The target was an acyl carrier protein from Actinomycetota, with this sequence: MSEEIQQQLRTFIVEEIFGDSGMEVPADMPLLSGFLDSFGLMQLLNFIEDTYDVAIANREVVDENFASLGAVAAFVGRKLAGKE

Its site combined helices and loops, with aromatic and methionine side chains set among acidic ones. The binder was a nanobody, numbered here sequentially along its chain, that began as follows: EVQLVESGGGLVRAGGSLRLSCAASLRGVTSNNYTMGWFRQDPGKEREFVAAIPWIDGSTSYPDSVKGRFTISKDNARNAVYLQMNNLKPEDTAVYYCAVFIRNPALGRQIAYWGQGTQVTVSS

The two are predicted to dock like this:
């Protein structure tokens, strides 16, 4: 579950946000407060909400949930578990 | 045009220190809303994150493997970043790359630019 989510997120970030052919996104690469700008964050949030049919509150967009690829994958997993 | 040139690599004994420098030429870049950082890579392996510094706010980030030993800093006047590496270990041996991630509005994407890399070798 989390591994599949992480791969889907990695693919989106690499192909749609960074557009750098051959670039891999390390799991610990900082996203929020790091390499992801505000437009990239918006793209990521839209992708998550559309792909997983979840809603993300502004208060949830914090380092605990969005600091890295691994953190985002875990967050999405928790949102999905809450949906059933 | 974006060009990054790393320097300062070399051979050092375990426990030693090195300071890497990255000079950036950011011609045509009109915003300082970018993040610079350092990555490292062994042949045949994925590139590993080492340090980041967003240019505007200067907040630094590091993975646990280097936290407390490595420090990234910037010089706004020279468009340069530095990586101070202390208490080096053999597992820190790698090619170190400077990177900058810049929004390209025409493409609607952030573009990563990389230097050619500088070799750091830590002997026991």
């Amino acid at each position: 579950m989390s591994e599949e989510i992480q791969q889907q997120l990695r693919t989106f970030i690499v192909e749609e946000i960074f557009g750098d052919s051959g670039m891999e996104v390390p799991a610990d690469m900082p996203l929020l407060s790091g390499f992801l700008d505000s437009f990239g964050l918006m793209q990521l949030l839209n992708f998550i909400e559309d792909t997983y049919d979840v809603a993300i509150a502004n208060r949830e967009v914090v380092d605990e949930n969005f600091a890295s690829l691994g953190a985002v994958a875990a967050f999405v997993g928790r949102k999905l578990a809450g949906k059933e | 045009e974006v060009q990054l040139v790393e320097s300062g690599g070399g051979l050092v004994r375990a426990g030693g220190s090195l300071r890497l420098s990255c000079a950036a030429s950011l011609r045509g870049v009109t915003s300082n809303n970018y993040t610079m950082g350092w990555f490292r890579q062994d042949p045949g392996k994925e590139r590993e994150f080492v340090a980041a510094i967003p240019w505007i706010d200067g907040s630094t980030s590091y993975p646990d493997s280097v936290k407390g030993r490595f420090t990234i800093s910037k010089d706004n006047a020279r468009n340069a970043v530095y990586l101070q590496m202390n208490n080096l270990k053999p597992e820190d041996t790698a090619v170190y790359y400077c990177a900058v991630f810049i929004r390209n509005p025409a493409l609607g994407r952030q573009i990563a630019y990389w230097g050619q890399g500088t070799q750091v070798t830590v002997s026991s």

Target F35 lay against binder T35 in CDR1, A52 in CDR2, F101 in CDR3, and framework F39 and F49. CDR3 also reached target F18 and D37. Each round applied substitutions to the working design, the best one found up to that point. All structures, gains, losses and neutral effects described here were computed, not measured.

Round 1 combined S59R in CDR2 with R109G in CDR3. S59 had grazed target S33, while R109 had hydrogen-bonded to the backbone of target E15 and rested against G19. The pair was predicted to be very harmful, and no reliable complex emerged. Glycine may have cost the side-chain hydrogen bond and loosened the loop, although S59R could also have contributed.

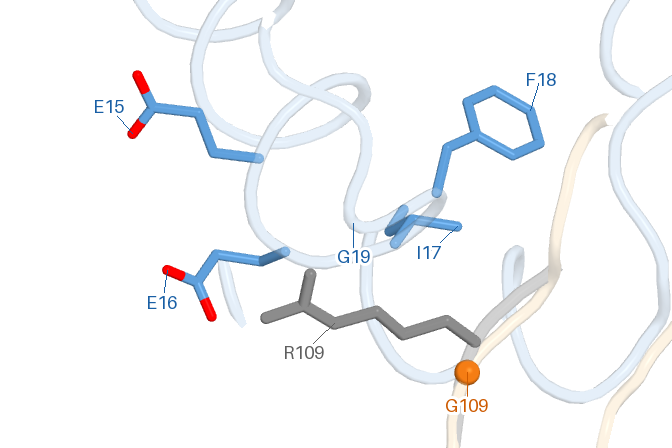
R109G beside target E15 to G19, with the old side chain in gray, the new one in orange and target residues in blue. Here and below, any dashes link polar atoms that lie close in one sampled model; the text follows the consensus of the predictions, so the two can differ.

Round 2 introduced P54R and S59T in CDR2, along with F101Y. P54 and S59 had brushed the target loop at S33, whereas F101 had lain against target F18, M23, M29 and F35. The set was predicted to be harmless, without being an improvement. Y101 kept the same partners, R54 settled against target S33 and G34, and T59 remained peripheral. The added hydroxyl was apparently tolerated.

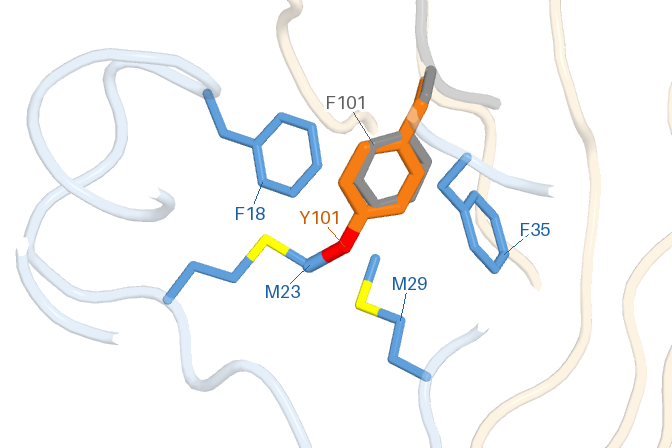
F101Y among target F18, M23, M29 and F35.

In round 3, P54R was paired with A106E in CDR3. P54 had only skimmed target S33 and G34, and A106 had no consistent partner. The predicted effect was neutral. R54 again made closer contact with those two residues, while E106 stayed clear, suggesting that extra contact at this edge offered little.

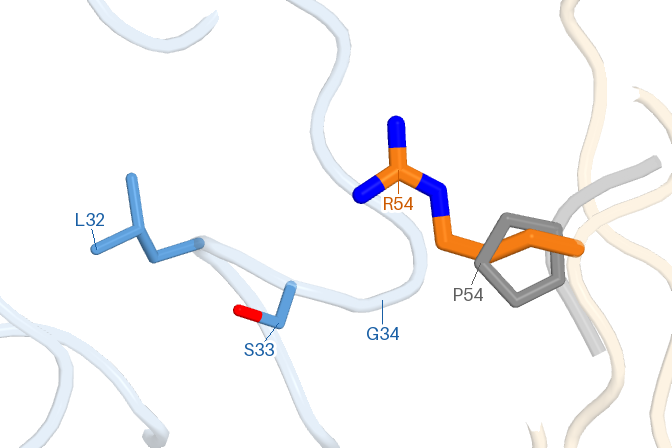
P54R next to target L32, S33 and G34.

Round 4 tested P54T, R109P and I111L. Only R109 had a firm contact, its bond to target E15 and its packing against G19, while P54 and I111 had lightly met the target's S33 loop and F18, respectively. This combination was predicted to be harmful. P109 still touched G19 but lost the hydrogen bond, a plausible cause given that the other two positions kept their faint contacts.

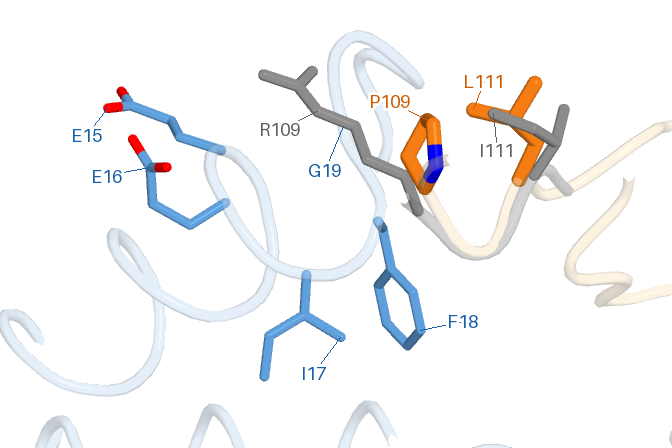
R109P and I111L alongside target E15 to G19.

Round 5 added two tyrosines, A52Y and G108Y. A52 had sat against target F35, and G108 in CDR3 had been just within reach of target Q43. The prediction was of a severely harmful change, and the binder could not be placed with confidence. Either ring might have been too bulky for a space occupied by so small a residue.

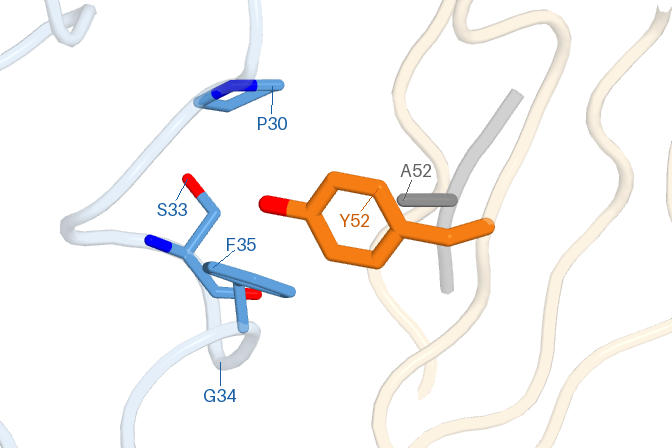
A52Y near target P30, S33, G34 and F35.

Round 6 brought together G37Q in CDR1, A52G and R109G. G37 had grazed target F35, A52 had pressed against it, and R109 had bonded to target E15. These were predicted to be very harmful and gave no dependable pose. Both rounds containing R109G had now fared badly, but reshaping the surface around F35 was an equally possible cause.

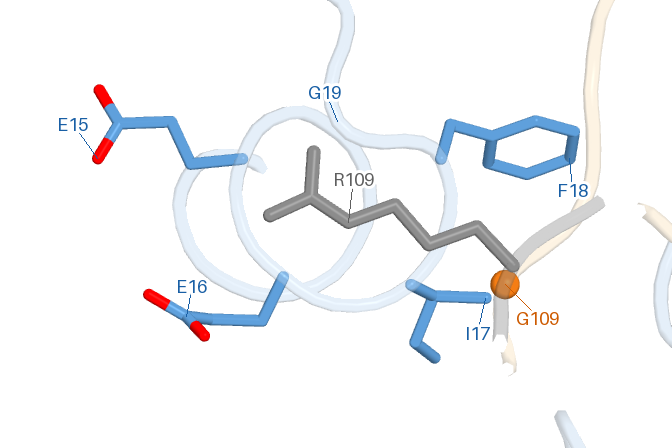
R109G and the target stretch from E15 to G19.

G37E, F101M and A112P made up round 7. F101 had occupied the target's hydrophobic patch around F18 and F35, while G37 and A112 had marginal contacts with target F35 and D20, respectively. A harmful effect was predicted, with the binding geometry left uncertain. A carboxylate beside F35 or a proline constraining CDR3 could have been responsible.

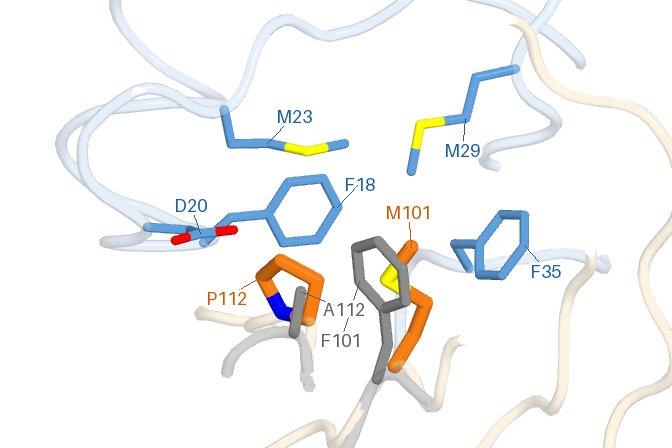
F101M and A112P, laid onto the earlier design's pose, with target F18, D20, M23, M29 and F35.

Round 8 comprised T35Y, S61T and R109Q. T35 and R109 had hydrogen-bonded to the target backbone at G34 and E15, and S61 in CDR2 had rested on target P30. Together they were predicted to be strongly harmful. No trustworthy pose was obtained, so crowding by the tyrosine and loss of the positive charge remained conjectures.

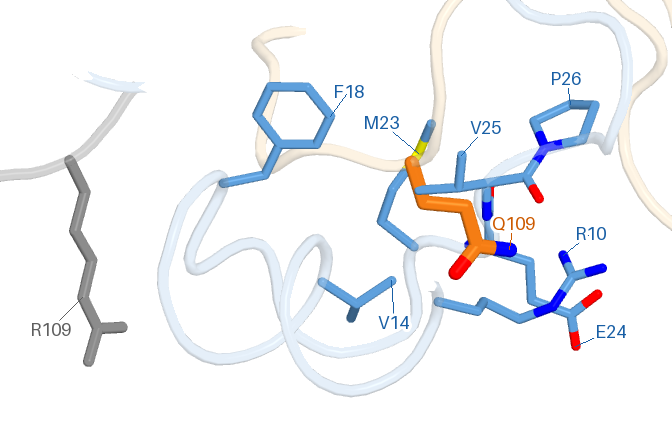
R109Q, laid onto the earlier design's pose, with target residues including V14, F18, M23 and E24.

Round 9 coupled T35Y with G37A. Both original residues had faced target F35, the threonine closely and the glycine faintly. This pair was also predicted to be very harmful, and its placement was unresolved. Since both side chains grew, CDR1 may have had too little room beside the target ring.

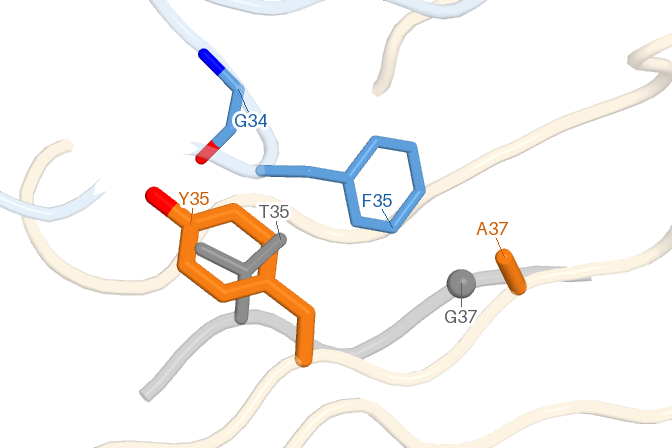
T35Y and G37A facing target G34 and F35.

Round 10 changed a single residue through P54V, where proline had skimmed target S33 and G34. The substitution was predicted to be harmless but brought no gain. Valine made the same faint contacts, consistent with a tolerant position at the rim.

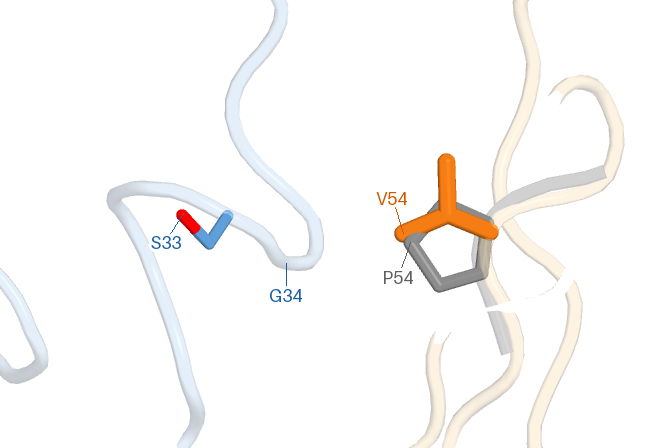
P54V beside target S33 and G34.

In round 11, the substitutions were A52G, F101W and G108P. A52 and F101 had shared target F35, and G108 had grazed target Q43. The result was predicted to be highly harmful, with no credible complex. Tryptophan may have overfilled a space that accepted tyrosine, though a lost methyl group or a stiffened loop could also explain it.

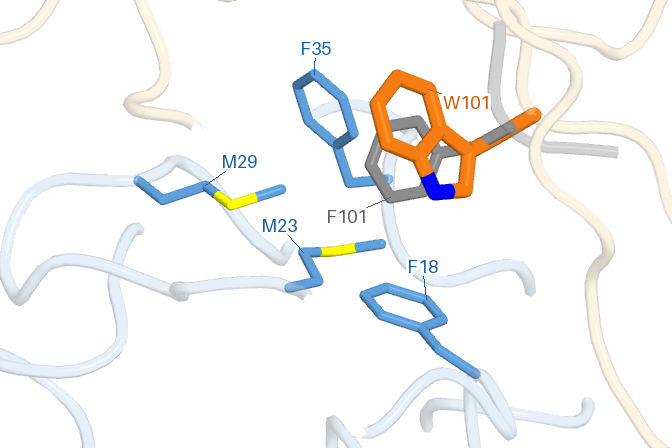
F101W among target F18, M23, M29 and F35.

Round 12 introduced G37R and S61K, where glycine had lain near target F35 and serine against P30. They were predicted to be very harmful, and the new contacts could not be established. Although the target was acidic overall, these positions faced nonpolar residues that probably suited long, charged side chains poorly.

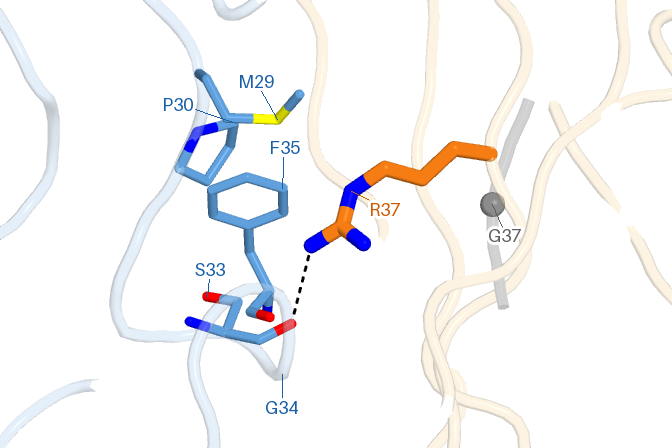
G37R near target M29, P30 and S33 to F35.

Round 13 joined T35F to G37A. T35 had bonded to target G34 and touched F35, which G37 only brushed. The pair was predicted to be harmful, if less so than its tyrosine counterpart. The pose was again uncertain, and excess bulk was again a possible reason.

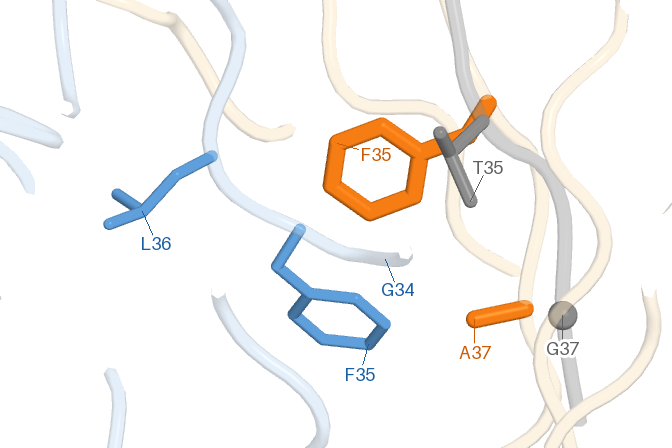
T35F and G37A with target G34, F35 and L36.

Round 14 examined T35I alone, replacing the threonine that had bonded to target G34 and lain against G34 and F35. The prediction marked it as harmful. I35 retained only F35, while binder F49 lost target D28 and binder S61 lost target P30. Removing the hydroxyl may have let the binder shift in this background.

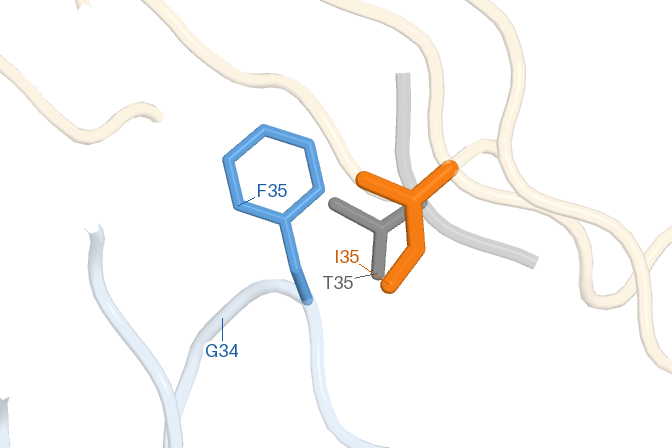
T35I next to target G34 and F35.

Round 15 made the single substitution F101V, removing the ring that had touched target F18, M23, M29 and F35. It was predicted to be helpful, and the variant became the working design. V101 kept only F18 and F35, but binder I111 now met target S21, and the backbone of binder A112 hydrogen-bonded to that serine. The smaller hydrophobic side chain probably allowed the end of CDR3 to settle closer.

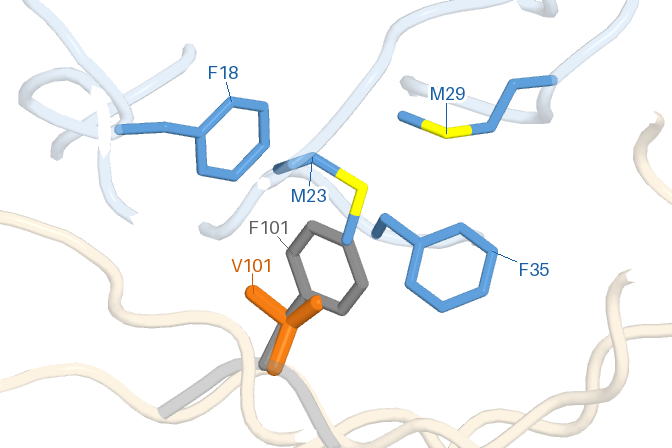
F101V among target F18, M23, M29 and F35.

On that background, round 16 applied T35I, M36V and S59N. T35 had still bonded to target G34, while M36 and S59 had grazed target F35 and S33. Predicted to be helpful, all three were carried forward. I35 lay against G34 and F35 without the hydrogen bond, and V36 and N59 had no lasting contacts. In the binder framework, P63 gained target D28 and W114 bonded to the backbone of target S21. The contrast with round 14 suggested that isoleucine's effect depended on V101 or the accompanying substitutions, but the contacts did not reveal which.

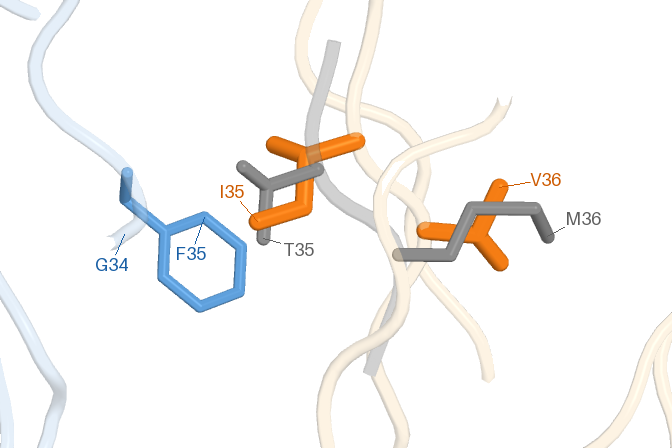
T35I and M36V beside target G34 and F35.

Round 17 tested R103N and A112H in CDR3. R103 had formed a salt bridge with target D37 and leaned on target F39, while A112 had bonded to target S21 and touched M23. A severely harmful effect was predicted, and no pose was convincing. Asparagine could not preserve the charge pair, and histidine may have crowded the target loop.

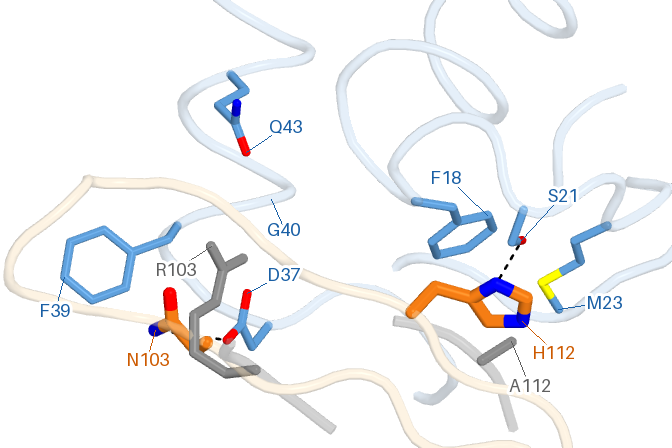
R103N and A112H with target residues including S21, M23, D37 and F39.

Round 18 combined G108E and R109K. G108 had grazed target Q43. R109 by then had a salt bridge to target E16, a hydrogen bond to its backbone, and contacts with I17 and G19. The pair was predicted to be helpful and was retained. K109 preserved both E16 interactions and the G19 contact, E108 lightly met target E16 and Q43, and binder I111 lost target S21. Keeping the positive charge probably made lysine acceptable, but the contacts did not explain the gain.

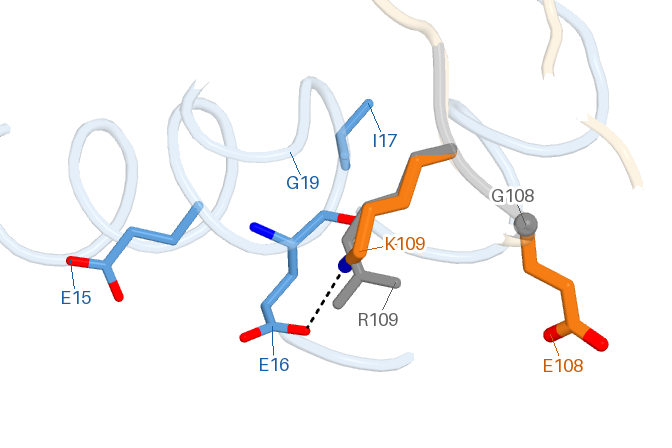
R109K and G108E near target E15, E16, I17 and G19.

The best design overall carried T35I, M36V, S59N, F101V, G108E and R109K. It was predicted to be far better than the starting nanobody, with a confidently modelled interface, and had this sequence: EVQLVESGGGLVRAGGSLRLSCAASLRGVTSNNYIVGWFRQDPGKEREFVAAIPWIDGNTSYPDSVKGRFTISKDNARNAVYLQMNNLKPEDTAVYYCAVVIRNPALEKQIAYWGQGTQVTVSS

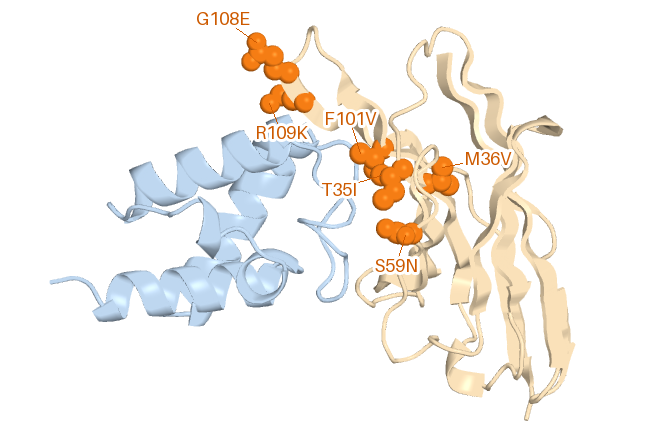
The whole final complex, with the target in pale blue, the binder in pale orange and side chains that differ from the start as orange spheres.

Taken together, the predictions favored a compact hydrophobic surface around target F35, supplied by binder I35, F39, F49, A52 and V101. Valine in place of phenylalanine at 101 was the only individually isolated gain, while isoleucine at 35 depended on context. The favored designs kept positive side chains at binder 103 and 109, opposite target D37 and E16. Binder Q110, never varied, lay against target F18 and bonded to the backbone of I17, F35 and D37, while binder A112 and W114 held target S21. Binder position 54 appeared tolerant. The predictions disfavored aromatic residues at binder 35 or 52, replacement of binder G37, tryptophan at 101, and loss of either positive charge, although each of these was tested only alongside other substitutions.